Interviewer: The target is a PqqD family protein from Oscillospiraceae, possibly a single domain of it: MKIKDGFLVKKIVDDYLVVPTGDNIVDFAVAVSLNESGAFLWEQLKSDRTKEDLVRALMAEYEAVDNATAEKDVVEFISLLKSHGFLSE

The starting binder is a nanobody: QVQLQESGGGLVQPGGSLRLSCAASGDISSFNVLGWYRQSPGKQRELVATIIGGVATIHVYSVKGRFTISRENAKNAWYLQMNSLKPEDTGVYYCHARDSYRRDSWGQGTQVTVSS

The predicted pose of the binder on its target:
């Protein structure tokens, strides 16, 4: 799974804002804010990744994150991206 | 299974502010999704804002910059701060939660009316 082209991530104070560009400006009905770990997962998804790849990457980057927490966050993050049409596949 | 109860709704003039609270009957620290939905007269229930785990927050564009969702695990509660309210924001606001087994819970709703 991979993020569609046409999005920028801009750091705004304490969060990262997903900004649609090009054709995506008119197609997307929601604004997404990411924290640091969410922005990390977004960056990983600029290339094709599996759920397991994302869990592994999150745990490798953040030592304090256990597998159960990483998996739950990754599952719901993927669900969000899929339900709002952010994934190309 | 948790029970959810909204509070903080009411009547407010355009440009005013309200803070909605959702109180859960149990521990929400393991919940992956906490959100707010609304149903305007003659329309279907729609997403307003949601928190996804420790990674993301979503707002519908019509409330972006005006509404802020936050959570307070120690009080088993989450909130919707609504600023710069418009008549279009009138509706019944429902809190929503999804646990780690992907089971959804809903509140009974609180009325928000924005009228001059």
């Amino acid at each position: 799974m991979k993020i569609k082209d046409g999005f920028l991530v801009k750091k705004i104070v304490d969060d990262y804002l997903v900004v649609p560009t090009g054709d995506n400006i008119v197609d997307f009905a929601v604004a997404v804010s990411l924290n640091e770990s969410g922005a990390f997962l977004w960056e990983q998804l600029k290339s094709d990744r599996t759920k397991e790849d994302l869990v592994r990457a999150l745990m490798a980057e953040y030592e304090a994150v256990d597998n159960a927490t990483a998996e739950k966050d990754v599952v719901e993050f993927i669900s969000l991206l899929k339900s709002h049409g952010f994934l190309s596949e | 299974q948790v029970q959810l109860q909204e509070s903080g709704g009411g009547l407010v003039q355009p440009g005013g502010s309200l803070r909605l609270s959702c109180a859960a009957s149990g521990d929400i620290s393991s919940f992956n999704v906490l959100g707010w939905y609304r149903q305007s007269p003659g329309k279907q229930r729609e997403l307003v804002a949601t928190i996804i785990g420790g990674v993301a927050t979503i707002h519908v564009y019509s409330v972006k910059g005006r509404f802020t969702i936050s959570r307070e695990n120690a009080k088993n509660a989450w909130y919707l701060q609504m600023n710069s309210l418009k008549p279009e924001d009138t509706g019944v606001y429902y809190c929503h939660a999804r646990d780690s087994y992907r089971r959804d819970s809903w509140g009974q709703g609180t009325q928000v009316t924005v009228s001059s």

How does it sit?

Designer: All structures and binding effects here are computed, not measured. Numbering runs sequentially along each chain. The binder's CDR2 and adjoining framework lie along the target's edge, with V55, T57, H59 and Y61 pairing backbone to backbone with target N35, S33, A31 and A29. Binder I52, V55 and I58 cover a helix face bearing target F77 and L80, while CDR3's R98 and R102 form salt bridges with target E76.

Interviewer: The first trial is V33I/T57V/R102W. Binder V33 rests on target E76, T57 pairs with target S33, and R102 bridges to E76. What happens?

Designer: Computed binding goes down. V57 keeps the backbone bond, but I33 only grazes the target, and W102 lies against target S79 with no salt bridge. Loosening the hold on E76 may be the cost.

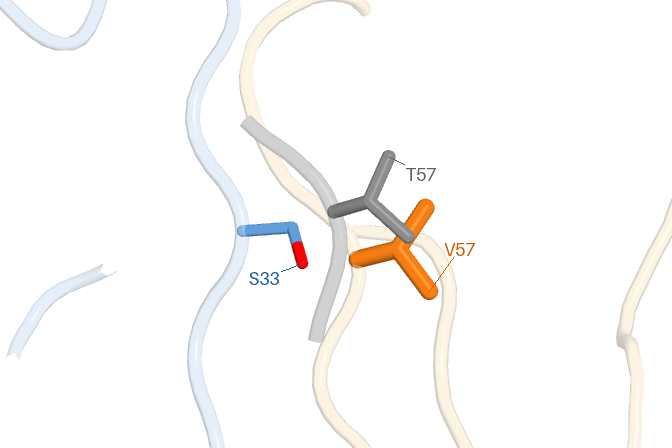
T57V beside target S33, with the old side chain gray, the new one orange and the target blue. Here and below, any dashes link polar atoms that lie close in one sampled model; the text goes by what most predictions agree on, which may be fewer bonds.

Interviewer: What about S30Y/N32R/I52L? Binder S30 brushes target K72, N32 contacts K72 and E76, and I52 contacts E76 and L80.

Designer: That is predicted to be very damaging, and no reliable pose emerges. Arginine beside target K72 could be repelled, but the three substitutions can't be separated.

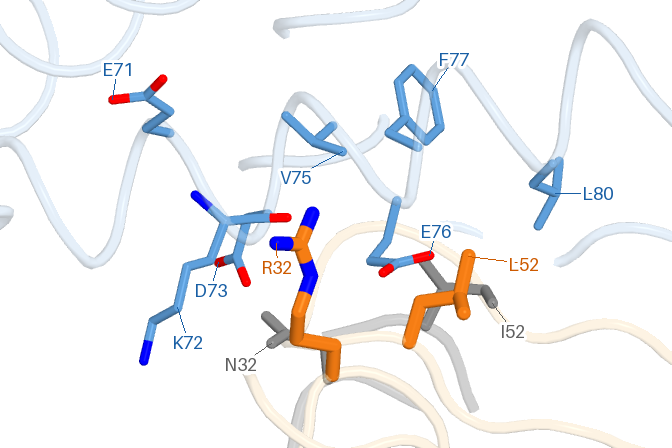
N32R and I52L overlaid on the parent's pose, near target K72, E76 and L80.

Interviewer: And I58L/S100T? Binder I58 sits on target V30 and L80, and S100 just reaches target K72.

Designer: The pair is predicted to be tolerated, with little change. L58 adds target H84, and T100 settles against K72. These conservative swaps seem to offer no net gain, so the parent stays.

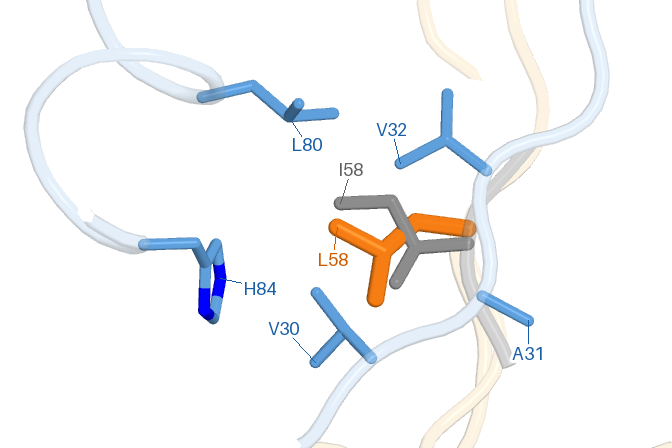
I58L among target V30, L80 and H84.

Interviewer: Then H59Y/R98K, where H59 pairs with target A31 and R98 bridges to target E76?

Designer: Computed binding stays about level, and neither is kept. Both interactions survive, presumably because one uses the backbone and the other needs only a positive charge.

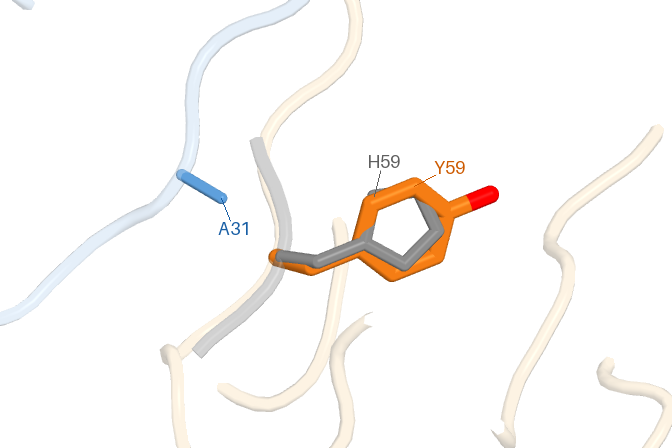
H59Y beside target A31.

Interviewer: Next is I52Y/I58V. Both isoleucines touch target L80, with I52 also on E76 and I58 on V30.

Designer: This is expected to be a much stronger binder, and it becomes the parent. Y52 spreads over target S79, L80 and H84, hydrogen bonding to the histidine. V58 contacts target V30, V32, L80 and H84, and binder A56 now meets target L34. A larger ring beside a smaller branched residue may fit this surface better, though the credit is shared.

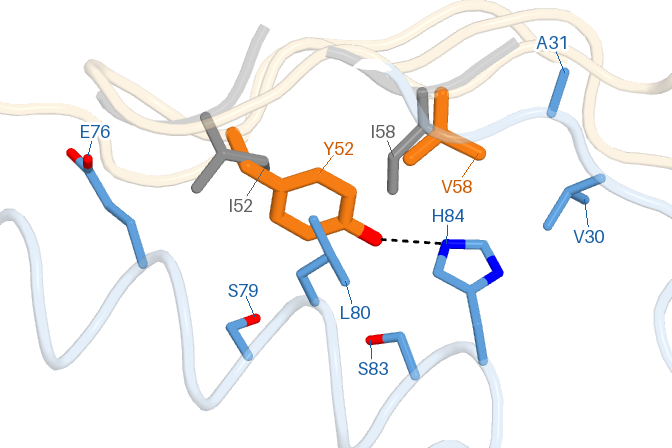
I52Y and I58V with target V30, S79, L80 and H84.

Interviewer: How does G54R/V55P fare? G54's backbone bonds to target N35 and E76. V55 pairs with N35 and nestles among target G38, D73, E76 and F77.

Designer: It is predicted to impair binding severely, leaving no trustworthy pose. Proline has no amide hydrogen for backbone pairing, and replacing glycine may strain the turn.

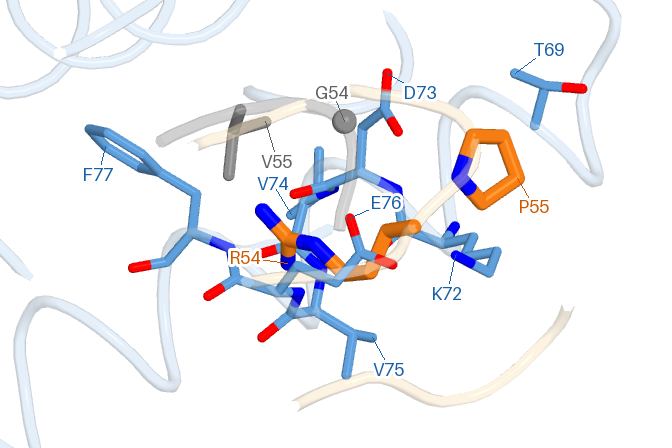
G54R and V55P overlaid on the parent's pose, near target D73, E76 and F77.

Interviewer: Consider G53Y/V55L/A56T. G53 skims target E76, V55 occupies that site by target F77, and A56 touches target L34.

Designer: Computed binding falls sharply, and the complex can't be placed with confidence. Three enlargements in one short turn may crowd it, which doesn't rule out each individually.

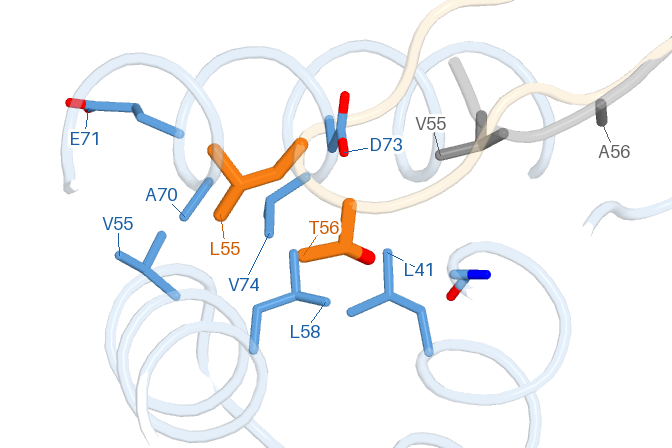
V55L and A56T overlaid on the parent's pose, near target S37, L41 and D73.

Interviewer: What of Y52I/V55G/V58E? These positions cover target H84, F77 and L80, among others.

Designer: The variant is expected to be a far weaker binder, with no dependable pose. It removes nonpolar bulk and puts a charge at a greasy patch, and either could be responsible.

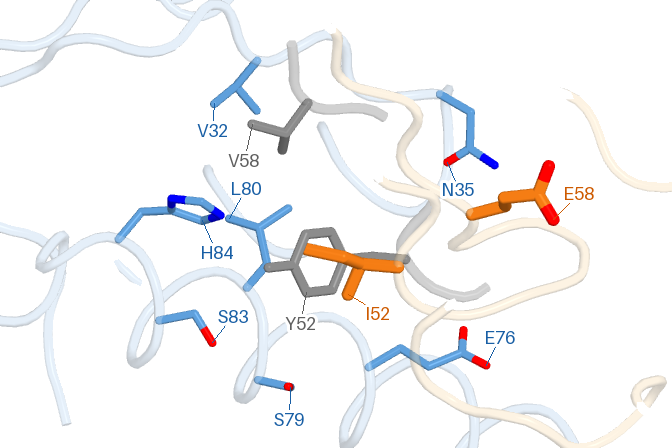
Y52I and V58E overlaid on the parent's pose, near target V32, L80 and H84.

Interviewer: Now G53V/V55I, again changing the glycine near target E76 and the valine on target F77.

Designer: This is predicted to improve binding, and both carry forward. I55 keeps the pairing with target N35 and lies on D73, E76 and F77, while V53 lightly touches target K72 and D73. Binder R98 and R102 bridge to E76 in this model, although Y52 loses target S79 and H84. A slightly fuller turn may seat better against the helix.

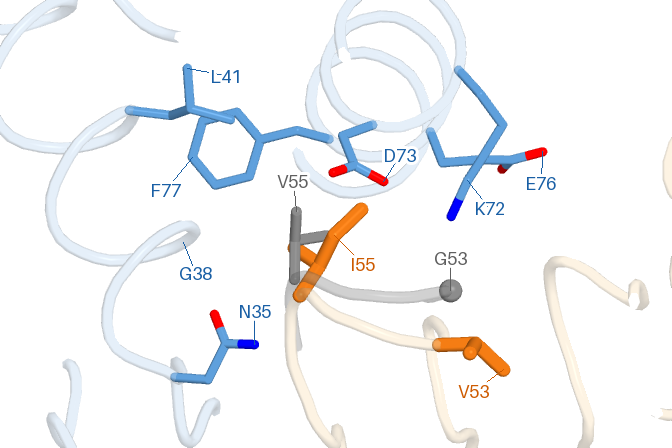
G53V and V55I with target N35, K72, D73, E76 and F77.

Interviewer: And Y52V/I55V, with Y52 now resting on target L80 and I55 on target D73, E76 and F77?

Designer: Computed binding drops steeply, and no convincing pose remains. Valine served at 55 earlier, so I suspect the shrinkage at 52, or the combination.

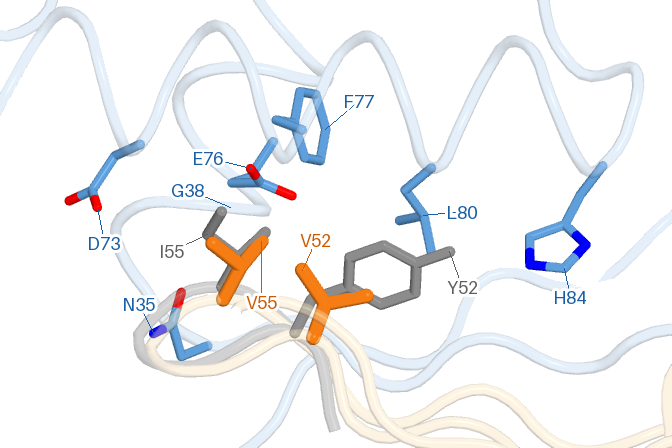
Y52V and I55V with target E76, F77 and L80.

Interviewer: Take G54S/I55V. G54's backbone bonds to target N35, and I55 has those same helix contacts.

Designer: It is predicted to be strongly damaging. S54 gains hydrogen bonds to target D73 and E76, but V55 loses both residues, and binder N32 and R98 lose their bonds to E76. The new polar contacts may merely displace more useful ones.

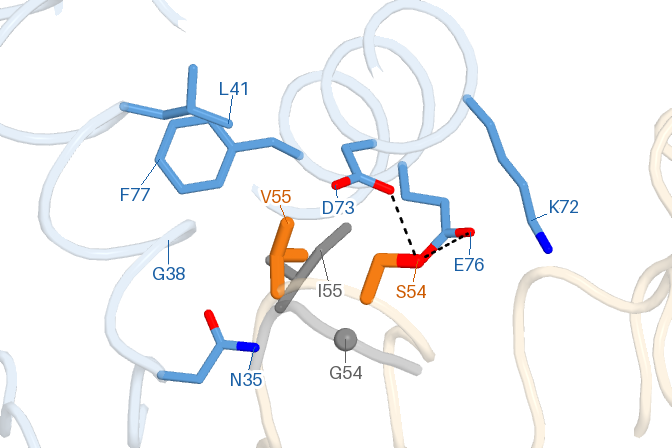
G54S and I55V near target N35, D73, E76 and F77.

Interviewer: What does N32D/Y52R/V53I do? Binder N32 touches target K72 and hydrogen bonds to E76, Y52 covers target L80, and V53 grazes K72 and D73.

Designer: Expect a much weaker binder. D32 bridges to target K72 but sits near the like-charged E76, R52 bridges to target D73, and I53 has no stable contact. The pose moves and I55's backbone pairing with target N35 breaks, which the salt bridges apparently can't repay.

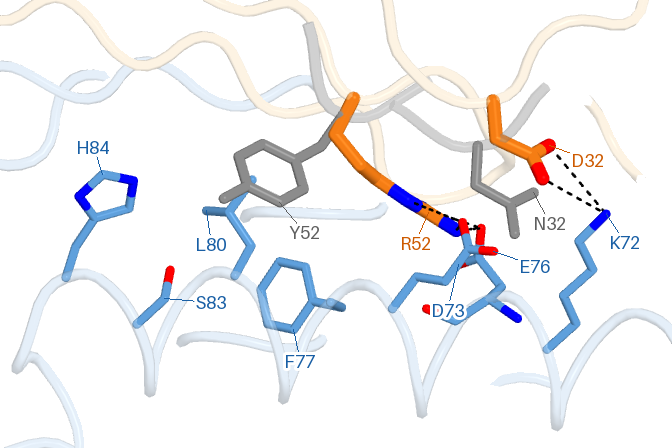
N32D and Y52R near target K72, D73, E76 and L80.

Interviewer: How about Y52F/A56H/R102T? Y52 is on target L80, A56 on target L34, and R102 contacts target V75 and bridges to E76.

Designer: Computed binding goes far down, without a credible pose. Histidine may be too bulky beside L34, and threonine gives up the charge and reach of arginine.

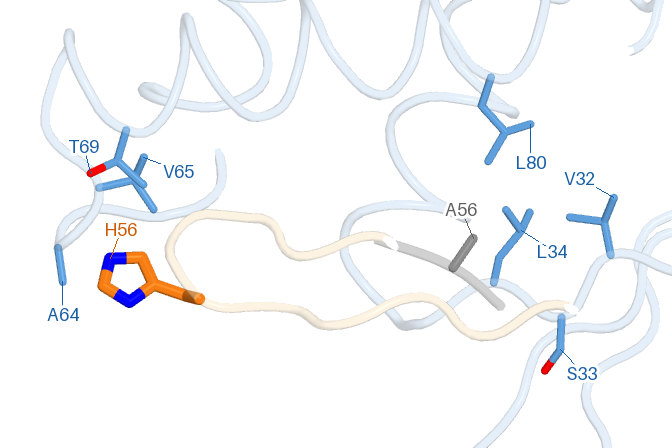
A56H overlaid on the parent's pose, near target V32, S33 and L34.

Interviewer: Then Y52R/V53F, replacing the ring on target L80 and the valine near target K72 and D73?

Designer: That is predicted to impair binding greatly. R52 lies on target E76 and L80, and F53 hardly reaches D73. Again the binder shifts and loses backbone pairing with target N35. Both variants combining arginine at 52 with more bulk at 53 do this, suggesting that the combination unseats the turn.

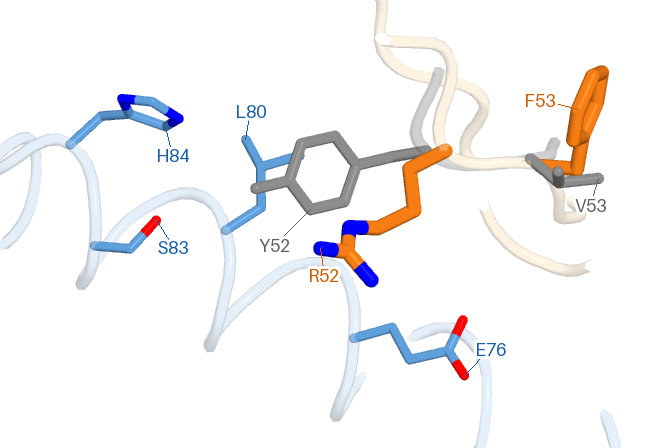
Y52R and V53F with target E76, L80 and H84.

Interviewer: And Y52F/I55S, at the positions covering target L80 and F77?

Designer: It is expected to bind far more weakly, and its pose is uncertain. Serine probably leaves F77 poorly covered. Phenylalanine at 52 never appears alone, so the value of tyrosine's hydroxyl is unresolved.

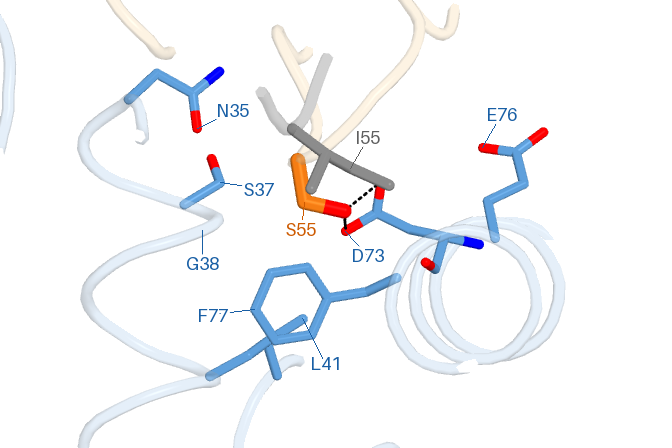
I55S among target N35, D73, E76 and F77.

Interviewer: What about V53G/I55K? V53 is close to target K72 and D73, and I55 lies on D73, E76 and F77.

Designer: The pair is predicted to be highly damaging, with no reliable placement. Glycine worked at 53 before, so lysine is the likelier cause. Despite the nearby acids, this site seems to need a nonpolar side chain.

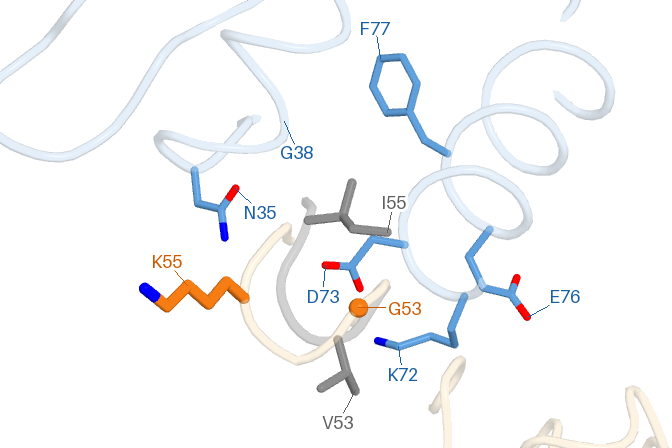
V53G and I55K overlaid on the parent's pose, near target D73, E76 and F77.

Interviewer: Next, I55L/H59F/R102Y. I55 sits on target F77, H59 pairs with target A31, and R102 holds target V75 and E76.

Designer: This is predicted to be advantageous and becomes the parent. L55 and F59 keep their predecessors' contacts, and Y102 lies on V75 and E76 without a salt bridge. Better nonpolar packing is plausible, though the contacts don't single out a cause. Leucine evidently can fit at 55, so its earlier setback probably came from its context.

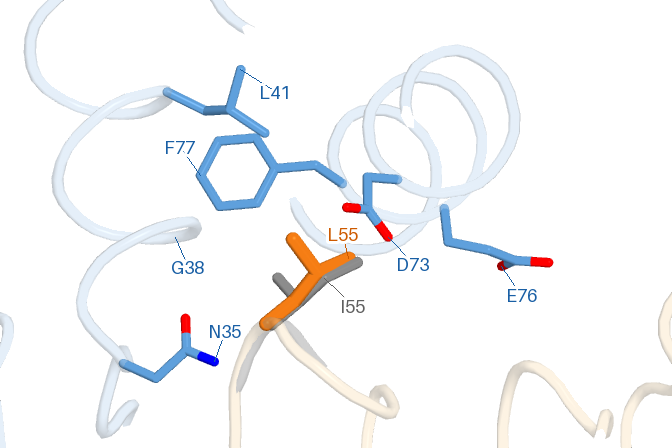
I55L among target N35, D73, E76 and F77.

Interviewer: And G54N/F59W/Y102V? G54 bonds to target N35, F59 pairs with target A31, and Y102 covers target V75 and E76.

Designer: Computed binding goes down. N54 keeps the backbone bond and W59 adds packing on target A31 and S33, but V102 has no lasting contact. Losing that cover on the helix may outweigh the addition.

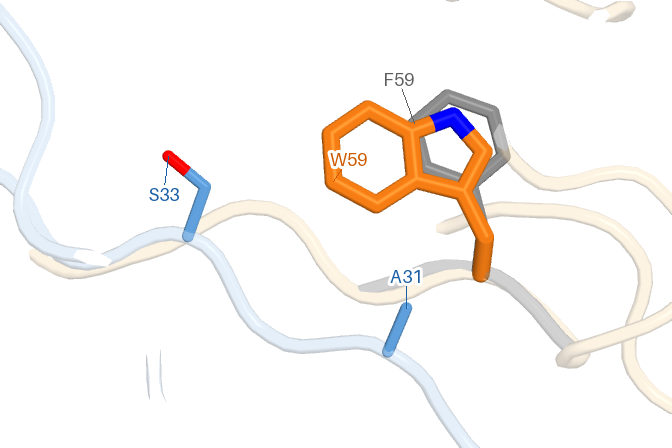
F59W beside target A31 and S33.

Interviewer: Which design comes out best?

Designer: The one carrying I52Y/G53V/V55L/I58V/H59F/R102Y, which has a confidently modelled interface and is expected to be a much stronger binder than the start: QVQLQESGGGLVQPGGSLRLSCAASGDISSFNVLGWYRQSPGKQRELVATIYVGLATVFVYSVKGRFTISRENAKNAWYLQMNSLKPEDTGVYYCHARDSYYRDSWGQGTQVTVSS

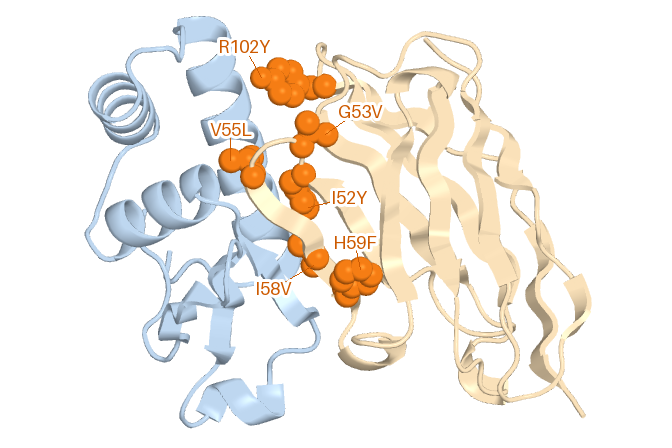
The final complex, with the target pale blue, the binder pale orange and side chains that differ from the start as orange spheres.

Interviewer: So what does this target want from a binder?

Designer: The predictions favor an intact run of backbone bonds from binder positions 55, 57, 59 and 61 to target N35, S33, A31 and A29, with nonpolar cover on the neighboring helix. That means leucine or isoleucine at 55 against target F77, tyrosine at 52 over target L80, and a compact hydrophobic residue such as valine at 58. The best designs keep glycine at 54 and alanine at 56, with valine at 53.

Around target E76, they favor asparagine at binder position 32, a positive charge at 98, and tyrosine or arginine at 102. Position 59 accepts several rings.

They disfavor proline, glycine, serine or lysine at 55, charges at 52 or 58, bulky residues crowding the turn, and short side chains at 102. All of these came with other substitutions, so individual blame is tentative. Extra hydrogen bonds or salt bridges bring no predicted benefit when they disturb the backbone pairing or the hold on the helix.